# Nanobody substitutions against a Chloroflexota thioredoxin-like protein

The target was a thioredoxin-like fold domain-containing protein from Chloroflexota.

Target sequence: MLPLRVYVSATCTVCKYTYELIERLRTIRPDYPVEVIDLDQDSSKRPAFVFGTPTYVVGETVIALGNPELSTLLAWLDHIARVSI

Starting nanobody, numbered sequentially along the chain: QVQLQESGGGLVQAGGSLRLSCAASERSLRLQYVGWFRQGPGKEREFAAAINWDFGDQYYADSVKGRFTISRDNDKNTVYLQMNSLKPDDTAVYYCAAIYLVTLTSDDFYYFRVYWGQGTQVTVSS

A model of the two together, with the target as the first chain:
């Protein structure tokens, strides 16, 4: 499975909710690899498809801008896992 | 079909100013962000600035904060980058980029696609 990458920054006021969402996701889907990338710690890691934070990405596909509902995120990960080989 | 047309590049002396424009041709798609990336000689393309289309939230790379200002004109479907206090290190091809919401087979599923302009050269002489 391609990992879920979540881009965050210190100026992102809603990113505390991002961390909470990720912890809930890890509880429900401990099998799905999740990587949190803080752009303030290493701005050279910003891909050309990240405009703002938080941004949720699988591979080079942006699946959410801002914090999605947990059920929506889970549905996306299930869909991606089924169709992404 | 999304097409992005940049304009406003050119040659300017250090300390000078330029204003870049990016006109987005597509008016019916769900535009989310428009921004600027730049690629200097021998360097990788890097983020410079972006604006959230609906809410106007602005994002800047540290290297341009306080000197560059991004703005939008909804009526013209156009984004501007005002570049002040230009330095030779700002020399680059500046690419407009836009990210649009793309719908899948249902309204409950979305993904996002990035489209790129052709680029406009900015050269800052010392």
């Amino acid at each position: 499975m391609l990992p879920l990458r979540v881009y965050v920054s210190a100026t992102c006021t809603v990113c505390k909710y991002t961390y909470e969402l990720i912890e809930r996701l890890r509880t429900i889907r401990p099998d799905y690899p999740v990587e949190v990338i803080d752009l303030d710690q290493d701005s050279s890691k910003r891909p050309a498809f990240v405009f703002g934070t938080p941004t949720y990405v699988v591979g080079e596909t942006v699946i959410a801008l801002g914090n999605p509902e947990l059920s929506t995120l889970l549905a996306w990960l299930d869909h991606i896992a089924r169709v992404s080989i | 079909q999304v097409q992005l047309q940049e304009s406003g590049g050119g040659l300017v002396q250090a300390g000078g100013s330029l204003r870049l424009s990016c006109a987005a041709s597509e008016r019916s798609l769900r535009l989310q962000y428009v921004g600027w990336f730049r690629q200097g000689p021998g360097k990788e393309r890097e983020f410079a600035a972006a604006i959230n289309w609906d809410f106007g939230d602005q994002y800047y790379a540290d290297s341009v904060k306080g000197r560059f200002t991004i703005s939008r004109d909804n009526d013209k479907n156009t984004v501007y980058l005002q570049m002040n206090s230009l330095k030779p290190d700002d020399t680059a091809v500046y690419y407009c980029a836009a990210i649009y919401l793309v719908t899948l087979t249902s309204d409950d599923f979305y993904y996002f696609r990035v489209y790129w302009g052709q680029g406009t050269q900015v050269t800052v002489s010392s």

All structures and outcomes here were computed, and none was confirmed by experiment.

## Contacts with the target's loop, helix and strand

The first trial introduced A97W and F109I, both in CDR3, and what we saw was much looser predicted binding. The binder's A97 had rested against F51 in a target loop, while F109 had covered the target's helical residues A75, W76 and H79. The variant could not be placed reliably. Tryptophan may have crowded F51, or isoleucine may have covered the helix poorly, but the pairing left the cause open.

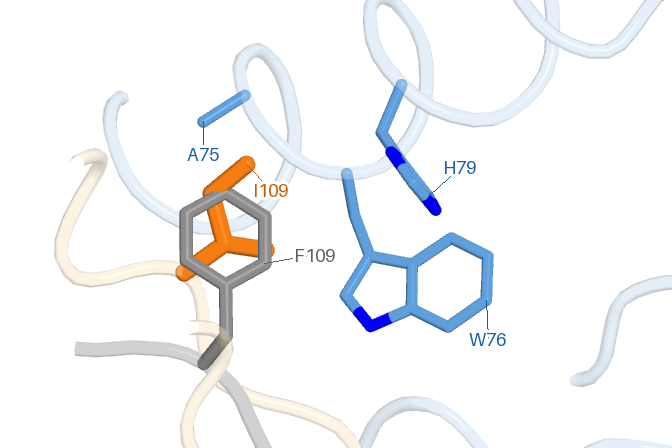
F109I beside target A75, W76 and H79, with the old side chain in gray, the new one in orange and target residues in blue. Only one of the repeated predictions is pictured each time, with dashes for its possible hydrogen bonds; the description keeps to bonds found in a majority of the models.

In trial 2, our calculations indicated that A50W with Y110K strongly disfavored complex formation. The binder's A50, in CDR2, had also touched target F51, and Y110, in CDR3, had made a backbone hydrogen bond to target W76. No dependable binding mode emerged. Crowding by tryptophan was plausible, as was a cost from trading a ring for a charged chain, and neither was tested separately.

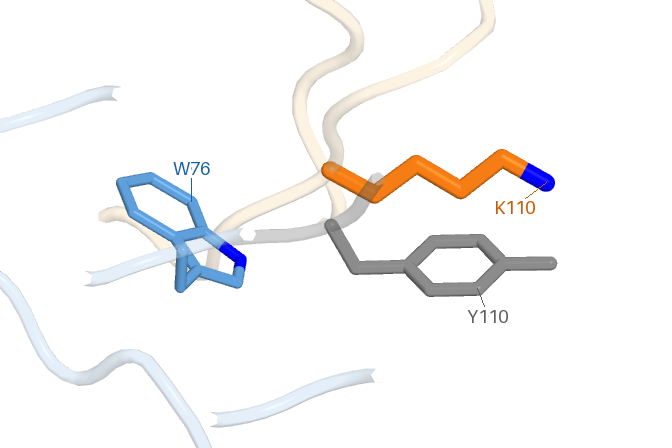
Y110K near target W76.

What F112Q did to predicted binding in trial 3, relative to the current lead, was reduce it sharply. This CDR3 phenylalanine had lain along the target strand from V62 to L65, with a hydrogen bond between its backbone and that of V62. With glutamine, the placement became uncertain. Glutamine has the same backbone groups, so I inferred that the ring was needed to cover this greasy strand and hold the backbone in position.

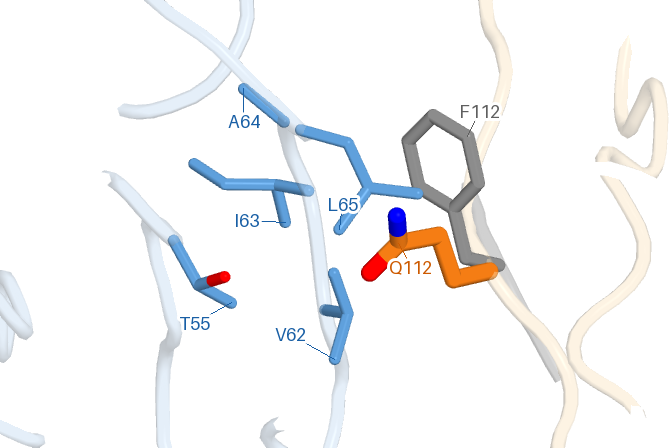
F112Q laid onto the earlier design's pose, with target T55, V62, I63, A64 and L65.

When the binder underwent Y33R in trial 4, its complex was predicted to form far less readily. In CDR1, Y33 had bridged target F51, G52 and L65, whereas the arginine variant had no trustworthy pose. A flexible, charged side chain was probably a poor replacement for a flat ring on that nonpolar surface.

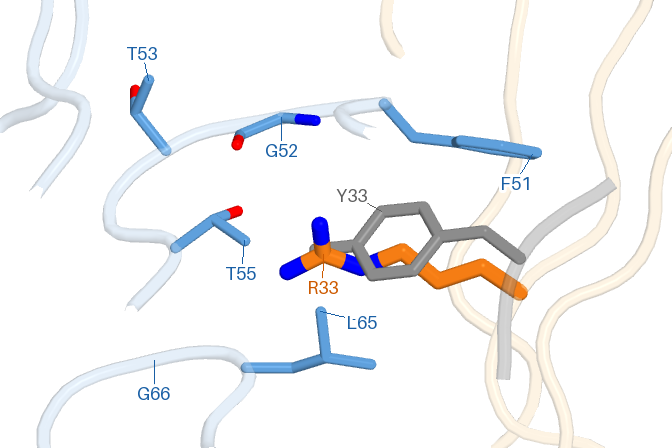
Y33R among target F51, G52, T53, T55, L65 and G66.

## CDR3 along the target helix

Bottom line on F109E, trial 5: much poorer predicted binding. Here position 109 changed alone, and the ring's contacts with target A75, W76 and H79 gave way to an unresolved binding mode. Glutamate likely lost the aromatic packing while bringing a charge to a spot where shedding water would be costly.

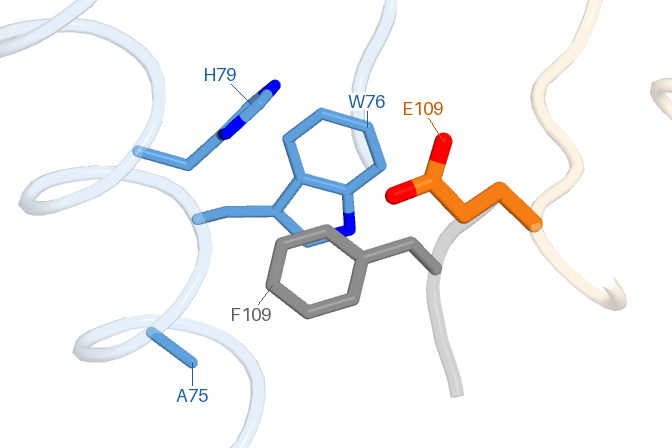
F109E laid onto the earlier design's pose, with target A75, W76 and H79.

Introducing F109G in trial 6 gave far looser predicted binding. Glycine left no side chain to meet the target helix, and again no convincing complex was modelled. Since glycine carries no charge, the missing ring was the simplest explanation for both this result and the last, although added loop flexibility could have contributed.

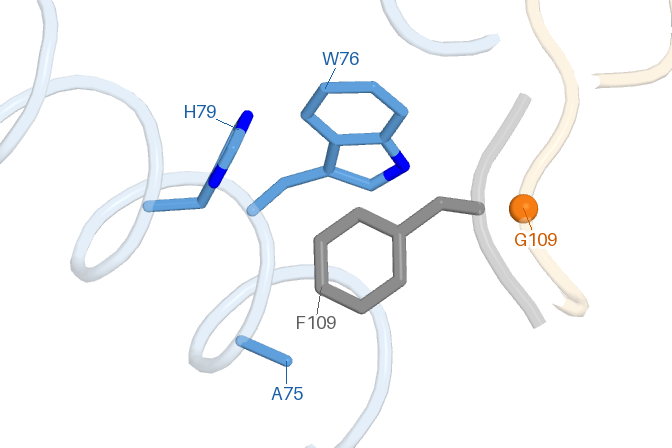
F109G laid onto the earlier design's pose, with target A75, W76 and H79.

For trial 7, the calculations indicated that L104D favored complex formation. This became the current lead, with the earlier substitutions all left behind. The CDR3 leucine had leaned on target W76, but the aspartate made no consistent target contact, so its own contacts did not explain the gain. A side chain comfortable in water may have let the loop settle differently.

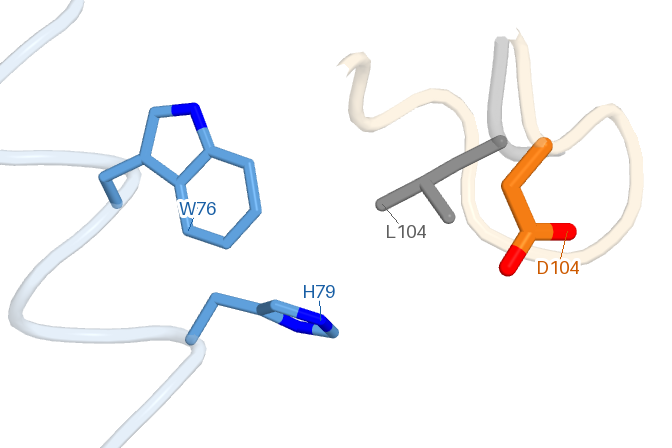
L104D with target W76 and H79.

## Side chains around the target's F51 and W76

In trial 8, what G35I with I99V did to predicted binding was cut it severely. The binder's G35, in CDR1, had only grazed target F51, while I99, in CDR3, had nestled against target F51, V62 and L65. The variant's position on the target was unreliable. Isoleucine added bulk where there had been no side chain, and valine removed a carbon from a hydrophobic cluster, so either could have been responsible.

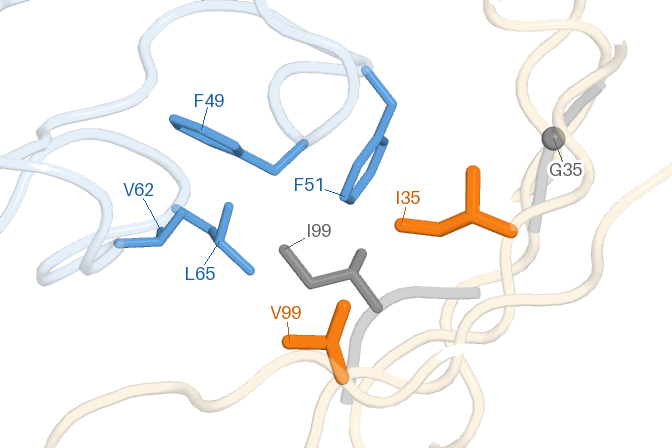
I99V and G35I with target F49, F51, V62 and L65.

With Y110T, in trial 9, the complex was expected to form much less readily. In the current lead Y110 only brushed target W76, and threonine did the same. The binder's Y111 even gained a hydrogen bond to target H79, so the contacts did not account for the drop. Perhaps the tyrosine helped to shape CDR3, which would also fit the earlier variant containing Y110K.

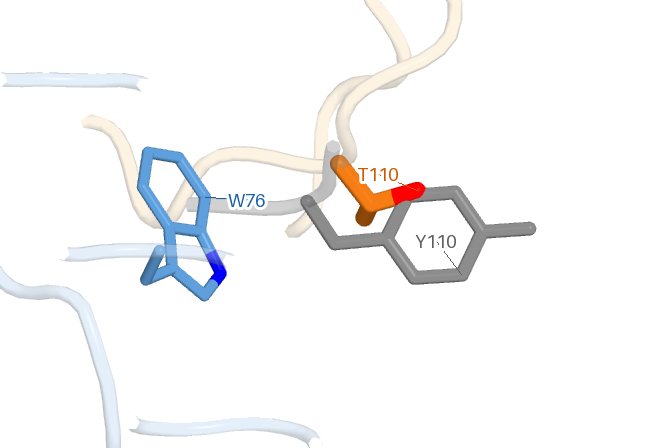
Y110T near target W76.

The verdict on F109N in trial 10 was far poorer predicted binding. The phenylalanine still spanned target A75, W76 and H79 in the current lead, and with asparagine no clear docking arrangement remained. A small neutral amide had fared like glutamate and glycine, strengthening the inference that this site needed a large hydrophobic face.

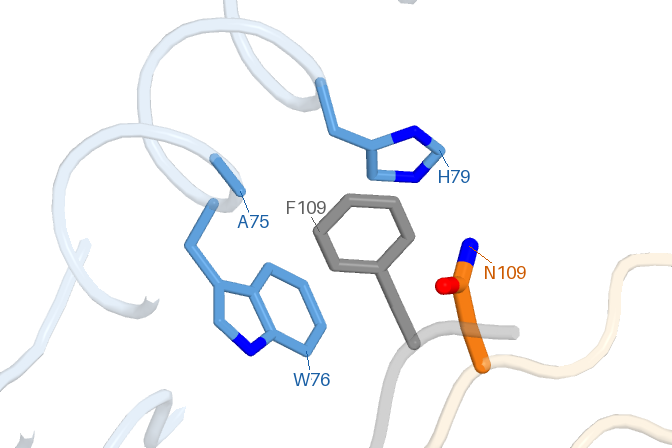
F109N beside target A75, W76 and H79.

When trial 11 brought in G35P and A50F, we saw a steep fall in predicted binding. Both original residues had bordered target F51, the glycine only lightly, and the variant could not be positioned with confidence. Proline could have distorted the binder's strand, while phenylalanine could have taken space needed by F51. Their separate effects were unknown.

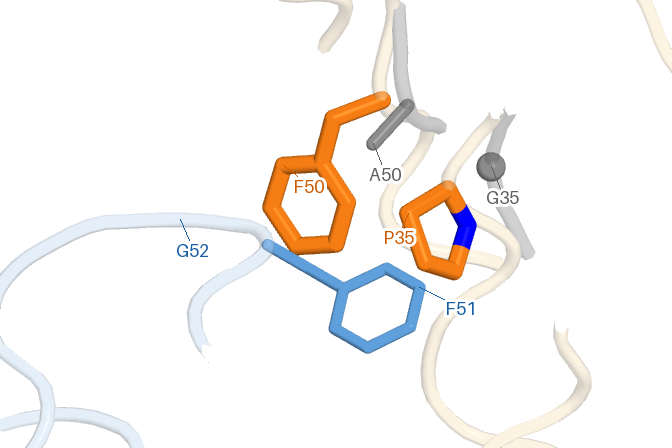
A50F and G35P laid onto the earlier design's pose, with target F51 and G52.

## The strand edge and the target's H79

Our calculations for trial 12 showed F112Y favoring the complex, and it joined L104D in the current lead. Tyrosine kept the contacts with target V62, I63, A64 and L65. It also restored the backbone hydrogen bond to V62, which had been present at the start but absent from the L104D design. That bond did not involve the new hydroxyl, so any help from it was probably indirect. Together with F112Q, this suggested that a polar tip was acceptable as long as the ring stayed.

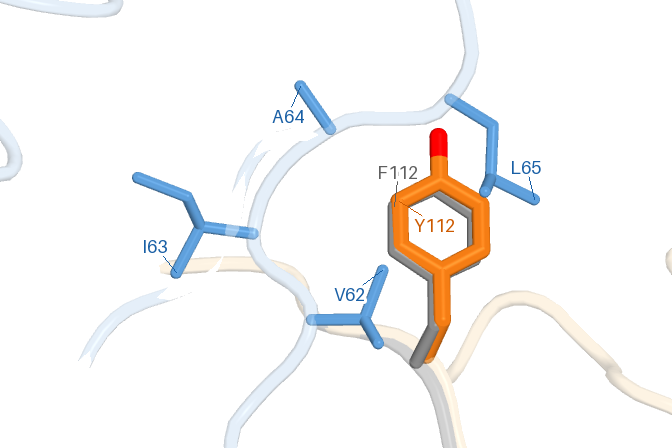
F112Y along target V62, I63, A64 and L65.

The effect of D107S in trial 13 was to reduce predicted binding. In the current lead, this CDR3 aspartate sat against target H79 and hydrogen-bonded to it, while serine kept no lasting contact. Serine can also hydrogen-bond, but it was probably too short, or lacked the carboxylate that suits a histidine partner. D107 stayed.

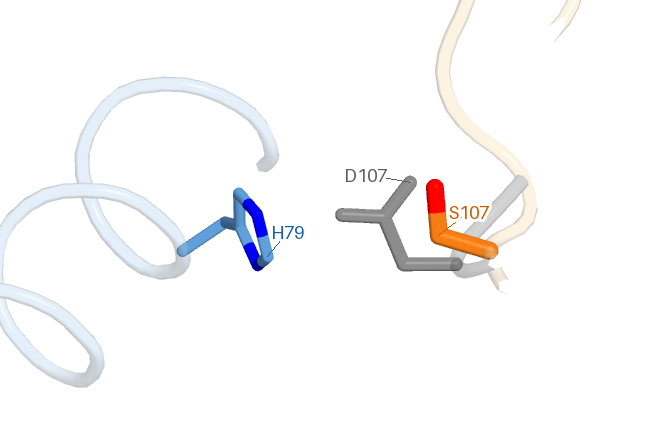
D107S near target H79.

## The binder surface facing the target's F51 loop

Once the binder took on Y59T and I99L in trial 14, the complex was predicted to form more readily, and both were carried into the current lead. In CDR2, Y59 had rested on target G52, whereas threonine made only glancing contact with target R46 and F51. Leucine at 99 kept target F51 and L65 but let go of V62, and the binder's Y110 lost a backbone hydrogen bond to target W76. These contacts offered no obvious reason for the gain. The fit around F51 may have eased, but neither substitution could be credited alone.

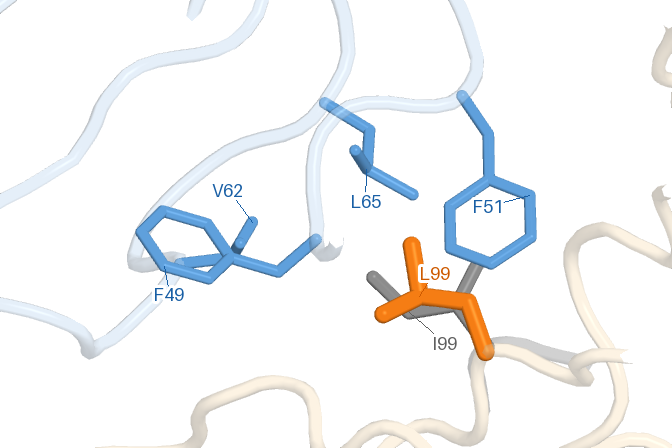
I99L with target F49, F51, V62 and L65.

Bottom line on G35Y with F109Q, trial 15: much weaker predicted binding. The glycine's slight contact with target F51 and the phenylalanine's coverage of the target helix were replaced by an uncertain pose. The earlier single substitutions at 109 suggested that losing the ring could have been enough, so this said little about tyrosine at 35.

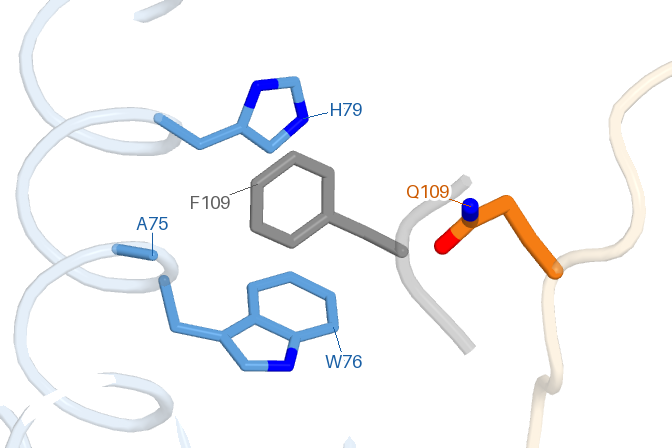
F109Q laid onto the earlier design's pose, with target A75, W76 and H79.

Introducing A98P in trial 16 loosened predicted binding greatly. The alanine, at the base of CDR3, had just reached target F51, and proline had no persistent target contact. Elsewhere, the binder's Y33 lost target G52 and D107 lost its hydrogen bond to target H79, although Y110 regained its backbone bond to target W76. Such scattered changes suggested that proline, which restricts the backbone and lacks an amide hydrogen, had shifted the loop.

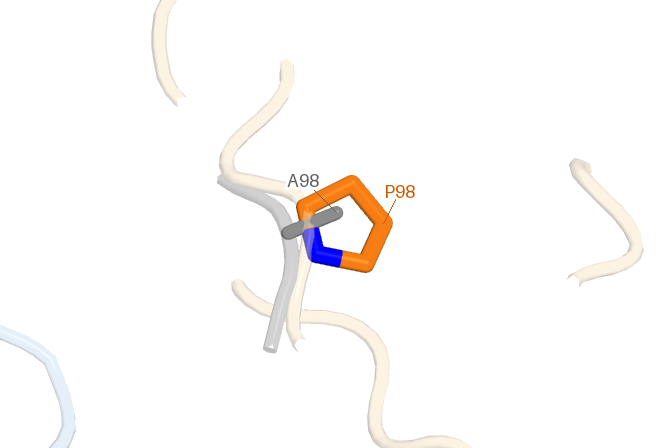
A98P, with no target residue close enough to be drawn.

## What this target wants from a binder

The best design overall was the one from trial 14, carrying Y59T, I99L, L104D and F112Y. Its predicted binding was far better than the start's, although the modelled interface was only moderately confident.

Final sequence: QVQLQESGGGLVQAGGSLRLSCAASERSLRLQYVGWFRQGPGKEREFAAAINWDFGDQTYADSVKGRFTISRDNDKNTVYLQMNSLKPDDTAVYYCAALYLVTDTSDDFYYYRVYWGQGTQVTVSS

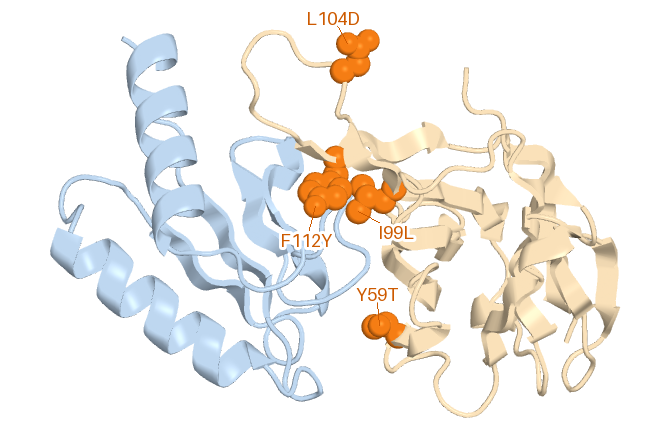
The whole final complex, with the target in pale blue, the binder in pale orange and side chains that differ from the start as orange spheres.

The predictions favored aromatic rings at three binder positions: Y33 over target F51, G52 and L65, F109 on the target helix, and Y112 along the target strand, with a backbone hydrogen bond to V62. They also favored aspartate at binder position 107, facing target H79, and aspartate over leucine at 104. Y110 was worth keeping despite its slight contact.

Around target F51, the preferred binder had leucine at 99, tested only together with T59, and kept the small G35, A50 and A97. Enlarging those small residues always went with a large predicted loss, though always alongside another substitution. The binder's Q32, F37, F47, Y111, V114 and W116 completed the interface but were never varied.

The predictions argued most clearly against giving up the binder's rings at 33, 109, 110 or 112 for small, polar or charged residues, and against proline at 98. They argued less strongly against shortening D107 to serine.